Nanobody variants against the nucleoside triphosphatase YtkD

The target was the nucleoside triphosphatase YtkD from Clostridium.

Target sequence: MKIKFYEKNIIENEKLLYAIVVSRYKNKWIFVKHKERNTWEIPAGHREIDEDINLTAKRELFEETGAKEFEILYMYDYSLEIDGKESYAALFFAEIYSLENLPDFEIGEVKEFKDIPKNLTYPSIQPKLFEKIKEELIGSINQIMSERL

Starting nanobody, numbered sequentially along the chain: QVQLVESGGGLVQPGGSLRLSCAASGFTLRDEPVAFVGWFRQAPGQGLEAVAAILNDDDRTYYADSVKGRFTISRDNSKNTLYLQMNSLRAEDTAVYYCAASRSLIAVLRRKPDYWGQGTLVTVSS

Predicted starting complex, target first:
């Protein structure tokens, strides 16, 4: 299995299978649990036919967490290669300011964590996506420390 | 309504020390929604530059290269106050020092703090 990151908007929208939204709420990380699973995952969902990936990210964030007020940034495209097959997705970062009740879809629980939980649905992939966002945050702070505003 | 108020500036000789304070009201420096807090400075005729910051996520501290080893940022949560201990001061440290805060990590990615104090003048001169 290999993950390769690209700058945002490099992969054609039609090739992007889904949006992954690494999310914060009240200085903690948001993870979700599918009704039929016992594992945590980053909020994510499939792009619908003719849907812009940015709309996918916003729609899925609401559907999976109940996020009402939020800001969202398109961060990266990435490819995932498993057994010679390659797929593409978009990685987003969201800051959630308020939550509604969880909509009655596939997710049964939304929870806040200080750090990425151990019991993940996708343990080989999601830590790498999570760390990519944290690396970008650290890099942005270091750049603030070196720039004039 | 968020307020940040700096104090502790003044005139000091090269090699001296000063401690700046930033009292916060309208939010708690450690609590949500504040994502980071820090110090910026502006020398006469220059743009703003970052000096030091604390990221609320994991309490990590960050320093500009020009101040590493000489300045220390700290926070007293019981007093809701941010501090900057400035040691081994040099003439190039002369500036107006501002306390600043960002309420979200998106503000960090956009590189613009949301809230600013009014500043306190530090003059390093013989």
């Amino acid at each position: 299995m290999k993950i390769k990151f690209y700058e945002k908007n490099i992969i054609e929208n039609e090739k992007l299978l889904y949006a992954i939204v690494v999310s914060r709420y009240k200085n903690k990380w948001i993870f979700v649990k599918h009704k039929e699973r016992n594992t945590w995952e980053i909020p994510a969902g499939h792009r619908e036919i003719d849907e812009d990936i940015n709309l996918t990210a916003k729609r899925e964030l609401f559907e999976e967490t109940g996020a009402k007020e939020f800001e969202i940034l398109y961060m990266y495209d990435y490819s995932l290669e498993i057994d010679g097959k390659e797929s593409y997705a978009a990685l987003f970062f969201a800051e959630i300011y308020s939550l509604e009740n969880l909509p009655d879809f596939e997710i049964g629980e939304v929870k806040e964590f200080k750090d990425i939980p151990k019991n993940l649905t996708y343990p080989s992939i999601q830590p790498k996506l999570f760390e990519k966002i944290k690396e970008e945050l650290i890099g942005s702070i270091n750049q603030i420390m070196s720039e004039r505003l | 309504q968020v307020q940040l108020v700096e104090s502790g500036g003044g005139l000091v000789q090269p090699g001296g020390s000063l401690r700046l304070s930033c009292a916060a009201s309208g939010f708690t420096l450690r609590d949500e929604p504040v994502a980071f807090v820090g110090w910026f400075r502006q020398a006469p005729g220059q743009g703003l530059e970052a000096v030091a910051a604390i990221l609320n996520d994991d309490d990590r501290t960050y320093y500009a290269d020009s101040v590493k080893g000489r300045f220390t940022i700290s926070r007293d949560n019981s007093k809701n106050t941010l501090y900057l201990q400035m040691n081994s001061l040099r003439a190039e440290d002369t500036a107006v020092y501002y306390c600043a805060a960002s309420r979200s990590l998106i503000a960090v990615l956009r590189r613009k703090p949301d809230y600013w104090g009014q500043g306190t003048l530090v003059t390093v001169s013989s």

None of these binders was made or assayed, and all structures and binding effects are predictions.

Round 1 introduced E32D+P113F. In the nanobody's CDR1, Glu32 had rested against target Lys26 and Asn27, hydrogen bonding to the latter's backbone, while Pro113 in CDR3 had no consistent partner. The calculation strongly favored the pair, which became the parent. Asp32 kept only Lys26, and Phe113 grazed target Leu149. These modest contacts do not explain so large a gain.

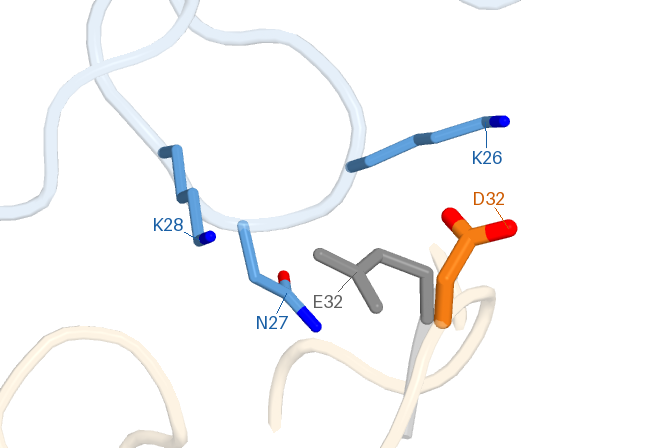
E32D beside target Lys26, Asn27 and Lys28, with the old side chain gray, the new one orange and target residues blue. In every panel, a dashed line is a polar contact in that particular model; the text follows the consensus of the predictions, so the two can differ.

Round 2 tried I106R+R110Y+R111M in CDR3. Ile106 had lain against target Glu71, Leu73, Phe93 and Glu95, and Arg110 and Arg111 had formed salt bridges to target Glu71 and Glu147, respectively. Binding was predicted to diminish sharply. The variant could not be placed reliably on the target, but losing two salt bridges while bringing a charge to a partly hydrophobic patch is a plausible cause.

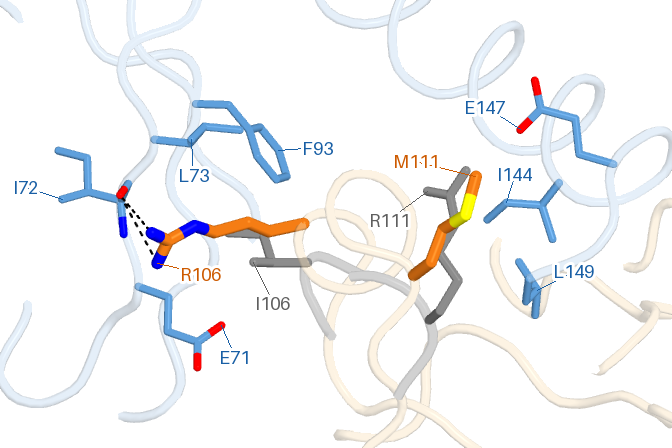
I106R and R111M with target Glu71, Leu73, Phe93, Ile144 and Glu147.

In round 3, R60K+S104I+I106Y replaced Ile106 again, along with CDR2's Arg60, which had touched target Ile138, and CDR3's Ser104, which had hydrogen bonded to target Glu95 and Tyr97. The set was heavily disfavored by the calculation. Lys60 made no lasting contact, Ile104 met the serine's partners without hydrogen bonds, and Tyr106 kept the isoleucine's contacts. Lost polar bonds or added bulk against the target's strands may have been responsible.

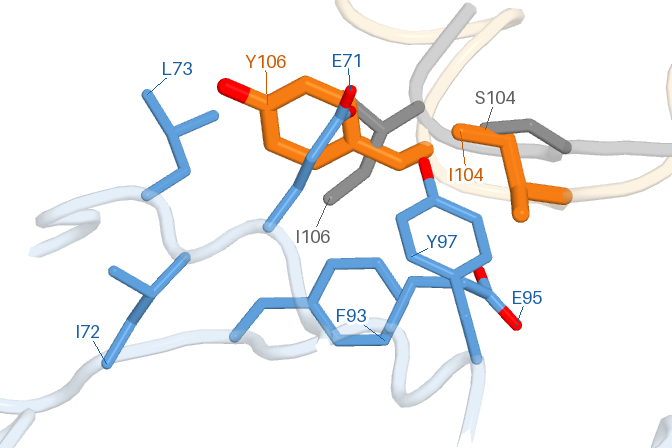
I106Y and S104I with target Glu71, Leu73, Phe93, Glu95 and Tyr97.

Round 4 combined Y62S+L105I+L109F. Tyr62 in CDR2 had covered Ile141, Asn142 and Met145 on a target helix, while CDR3's Leu105 and Leu109 had touched target Leu137 and Ile141, respectively. The calculation disfavored this variant. Ile105 and Phe109 both reached more of the target, including Phe93, but Ser62 only skimmed the helix. Losing the tyrosine's broad face may have outweighed the added packing.

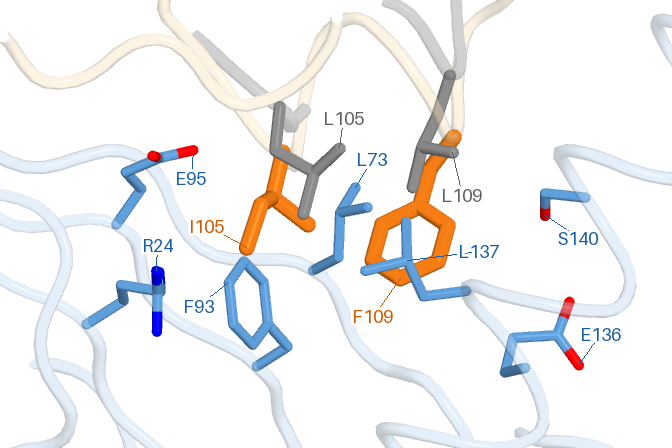
L109F and L105I among target Arg24, Leu73, Phe93, Glu136 and Leu137.

Round 5 made D31P+A35P+I106L. The two CDR1 residues had only brushed target Asn27, and Ile106 still occupied its patch on the strands. These substitutions were predicted to boost binding and were carried forward. Pro31 had no regular partner, Pro35 settled against Asn27, and Leu106 added target Ala94, though its backbone hydrogen bond to target Glu95 was lost. Leucine may have fitted better, or the prolines may have stiffened CDR1; their effects were not separated.

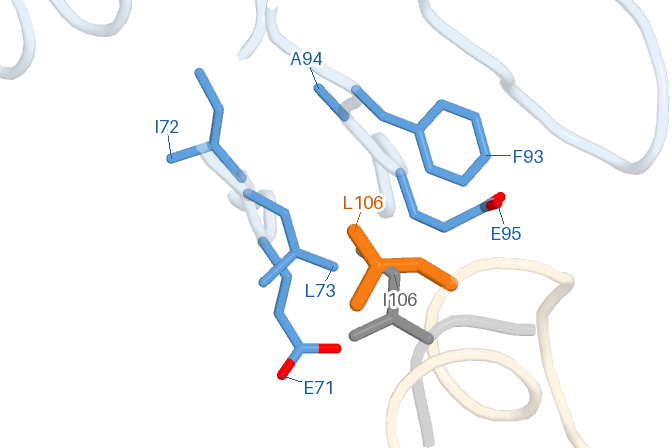
I106L against target Glu71, Leu73, Phe93, Ala94 and Glu95.

Round 6 altered CDR2 with A53G+Y62R. Ala53 had scarcely reached target Met145, whereas Tyr62 lay along the helix. A large drop in binding was predicted. Gly53 remained marginal, and Arg62 contacted target Ile141 and Met145 and hydrogen bonded to Asn142, so the contacts alone do not explain it. A flexible, charged side chain may cover this hydrophobic surface less well than a ring, and glycine may have loosened CDR2.

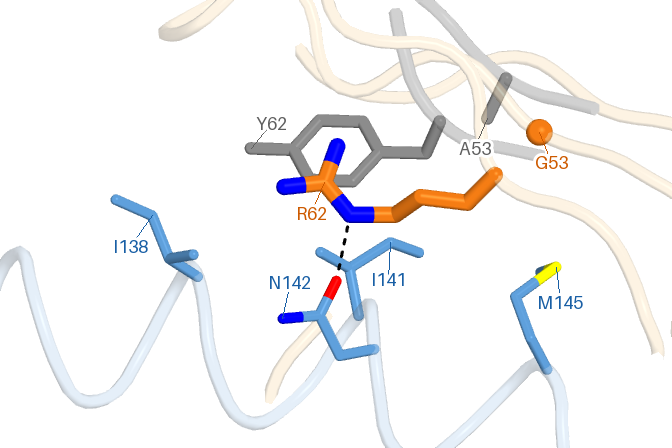
Y62R and A53G near target Ile138, Ile141, Asn142 and Met145.

In round 7, S104I+L106W changed a serine now resting on target Glu95 and the leucine on the neighboring strand patch. The calculation strongly disfavored the result. Ile104 touched target Glu95 and Tyr97, Trp106 gave up target Ala94 and Glu95, and the nanobody's Arg110 lost its salt bridge. The larger side chains probably kept CDR3 from seating as before.

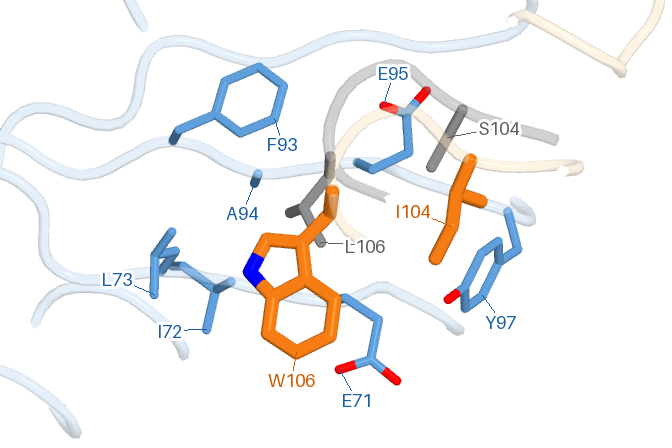
L106W and S104I with target Glu71, Leu73, Phe93, Ala94, Glu95 and Tyr97.

Round 8 paired Y62S+R111G. Tyr62 had covered the helix, and Arg111 had hydrogen bonded to target Ser140 and Gln143, leaned on Ile144 and paired with Glu147. Predicted binding diminished greatly. Ser62 offered a hydrogen bond to target Asn142, and Gly111 hardly reached Ile144. Such small residues apparently could not replace the lost packing and charge pairing.

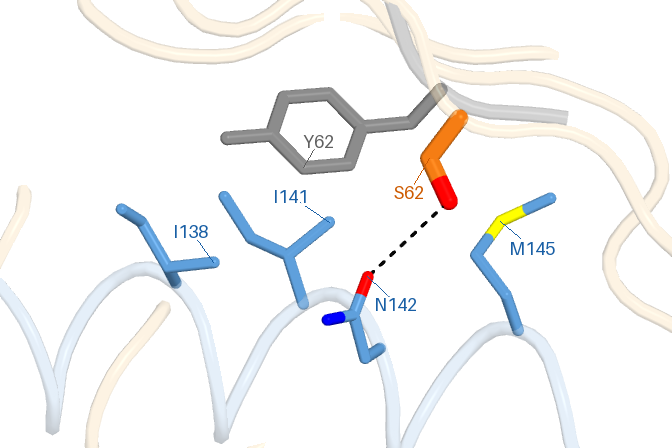
Y62S opposite target Ile138, Ile141, Asn142 and Met145.

Round 9 tested A53L+R60W, at CDR2 positions that had lightly touched target Met145 and Ile138, respectively. This pair was disfavored by the calculation. Leu53 met target Ile141, and Trp60 spread over target Lys134, Leu137 and Ile138, but the nanobody shifted. Its framework lost Leu48's backbone hydrogen bond to target Leu149 and Glu49's salt bridge to target Arg148, suggesting that local packing came at the expense of the overall fit.

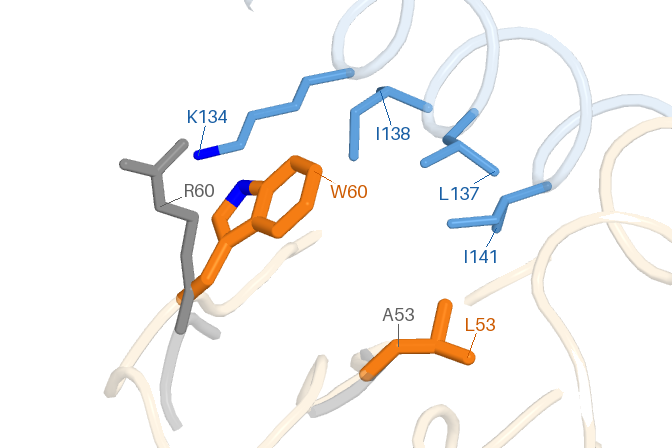
R60W and A53L with target Lys134, Leu137, Ile138 and Ile141, the old binder superposed on the new pose.

Round 10 brought D57T+L109N. Asp57 in CDR2 had formed a salt bridge with target Arg24, and Leu109 had nestled among target Leu73, Met75, Phe93, Glu136 and Leu137. The substitutions were predicted to diminish binding substantially. Thr57 lost the bridge, while Asn109 kept only Leu137 and hydrogen bonded to target Ser140. A polar amide was probably a poor match for this largely hydrophobic site, though the missing charge could also have mattered.

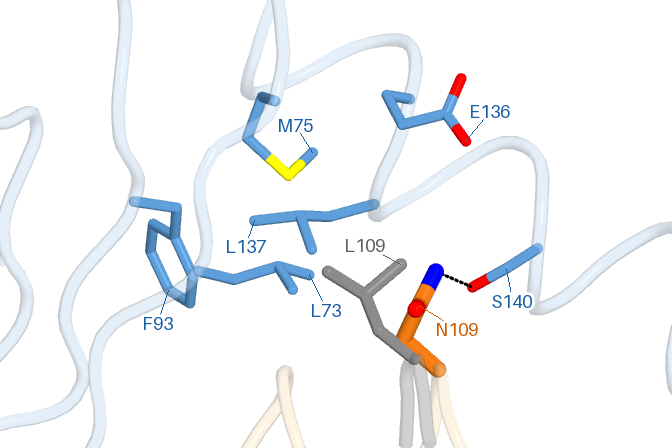
L109N among target Leu73, Met75, Phe93, Glu136, Leu137 and Ser140.

In round 11, V34I+N56T changed a CDR1 valine that had grazed target Asn27 and a CDR2 asparagine with no persistent contact. The calculation favored this variant, making it the parent. Ile34 had no stable partner, whereas Thr56 hydrogen bonded to Asn27. That bond to a polar target loop is a reasonable explanation, although an indirect contribution from Ile34 cannot be excluded.

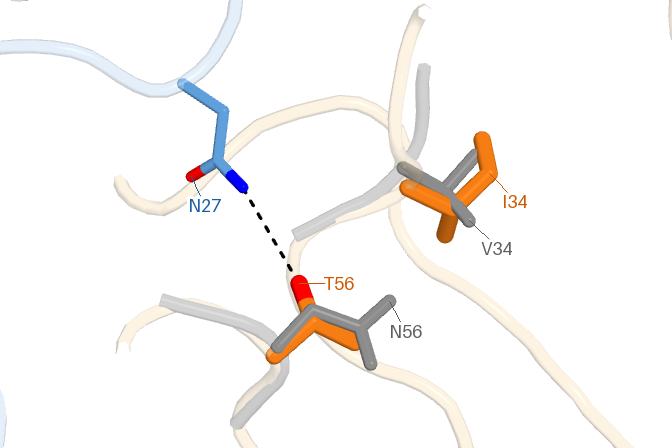
N56T and V34I near target Asn27.

Round 12 placed R103Y+V108Y in CDR3. Arg103 had leaned on target Tyr97, and Val108 had sat just within reach of target Ser140, Ile141 and Ile144. Binding was predicted to fall steeply. Tyr103 merely brushed target Glu95, and although Tyr108 lay against Ile141 and Ile144, the nanobody's Phe36, Leu106 and Leu109 all lost some packing. The ring at 108 may have displaced its neighbors.

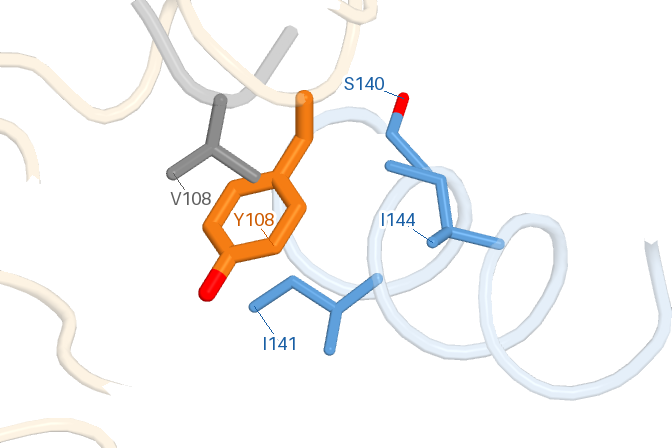
V108Y beside target Ser140, Ile141 and Ile144.

Round 13 tried R60G+S104E, where Arg60 had skimmed target Ile138 and Ser104 had rested on target Glu95. The calculation disfavored it by a wide margin. Gly60 had no lasting contact. Glu104 hydrogen bonded to target Tyr97 but sat near target Glu71 and Glu95, so repulsion between carboxylates was a likely cost.

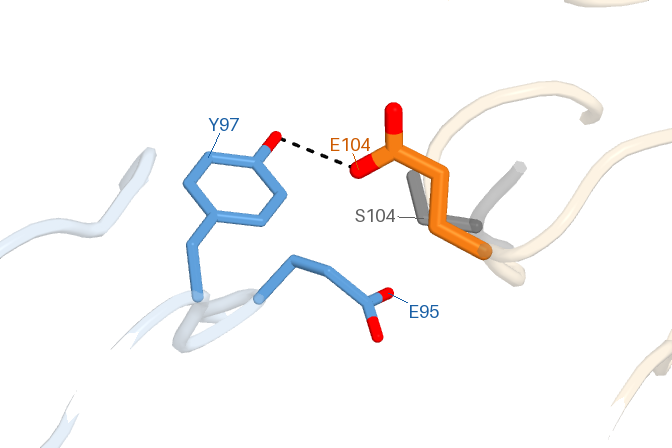
S104E with target Glu95 and Tyr97.

Round 14, L55I+S104I, replaced the same serine and a CDR2 leucine that had touched target Ile141. The pair was predicted to diminish binding markedly. Ile55 retained Ile141 and Ile104 added target Tyr97, but the nanobody's Arg103 lost Tyr97, its Leu106 lost target Ala94, and its Phe36 lost Ile141. Every variant enlarging position 104 was strongly disfavored, which suggests limited room, although none changed it alone.

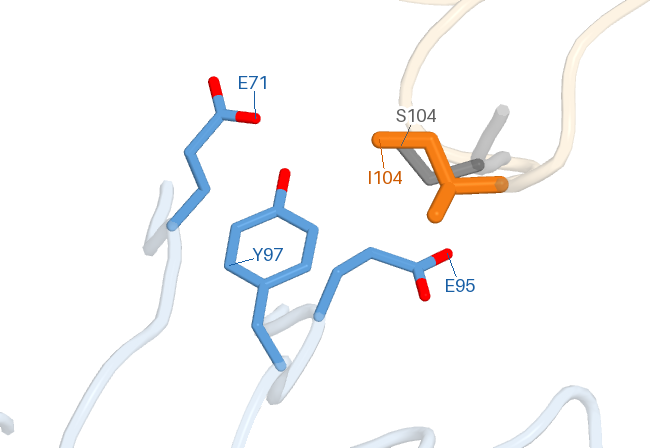
S104I with target Glu71, Glu95 and Tyr97.

Round 15 examined P33G+V108I. Pro33 in CDR1 had rested on target Asn27, and Val108 had lightly touched the helix. Predicted binding was essentially unchanged, and the parent was kept. Gly33 and Ile108 made backbone hydrogen bonds to target Asn27 and Ser140, respectively, and Ile108 lay against target Ile141. Loss of the salt bridge from the nanobody's Asp57 may have offset these gains.

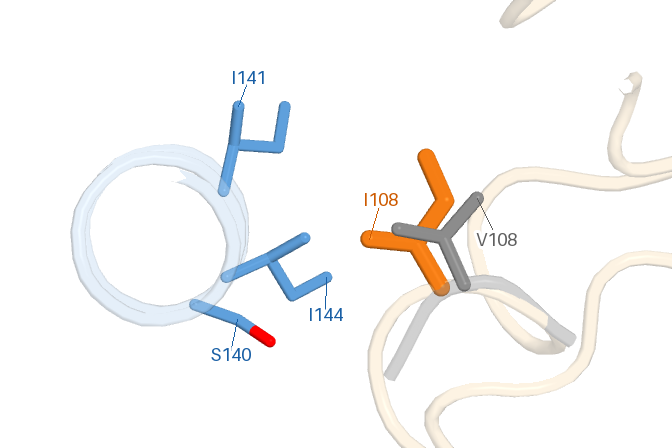
V108I beside target Ser140, Ile141 and Ile144.

The best design was the round 11 variant, carrying D31P+E32D+V34I+A35P+N56T+I106L+P113F. The calculation strongly favored it over the start, and its interface was modelled with confidence.

Final sequence: QVQLVESGGGLVQPGGSLRLSCAASGFTLRPDPIPFVGWFRQAPGQGLEAVAAILTDDDRTYYADSVKGRFTISRDNSKNTLYLQMNSLRAEDTAVYYCAASRSLLAVLRRKFDYWGQGTLVTVSS

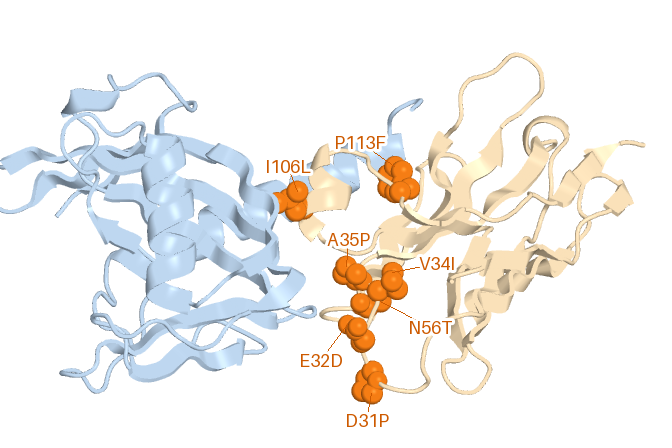
The final complex, with the target pale blue, the nanobody pale orange and side chains differing from the start as orange spheres.

The predictions favor a binder that covers the target's hydrophobic surface around Leu73, Met75, Phe93 and Leu137 with medium-sized aliphatic side chains, here CDR3's Leu105, Leu106 and Leu109. Target Ile141, Ile144, Met145 and Leu149 call for further nonpolar cover, supplied by the nanobody's Tyr62 together with Phe36, Phe40, Ala50, Leu55 and Phe113. Around these patches, the preferred design pairs its Asp57, Arg110 and Arg111 with target Arg24, Glu71 and Glu147, respectively, and hydrogen bonds through Thr56 to target Asn27 and through its framework to the target's tail.

Because substitutions always came in groups, the preferences at single positions remain inferences. The calculations argue for keeping binder position 104 small and uncharged, 62 aromatic and 109 hydrophobic. They argue against aromatic or charged residues at 106, removal of the salt-bridging side chains, and added bulk at 53, 60 or 108 that gains local contact while disturbing the rest of the interface.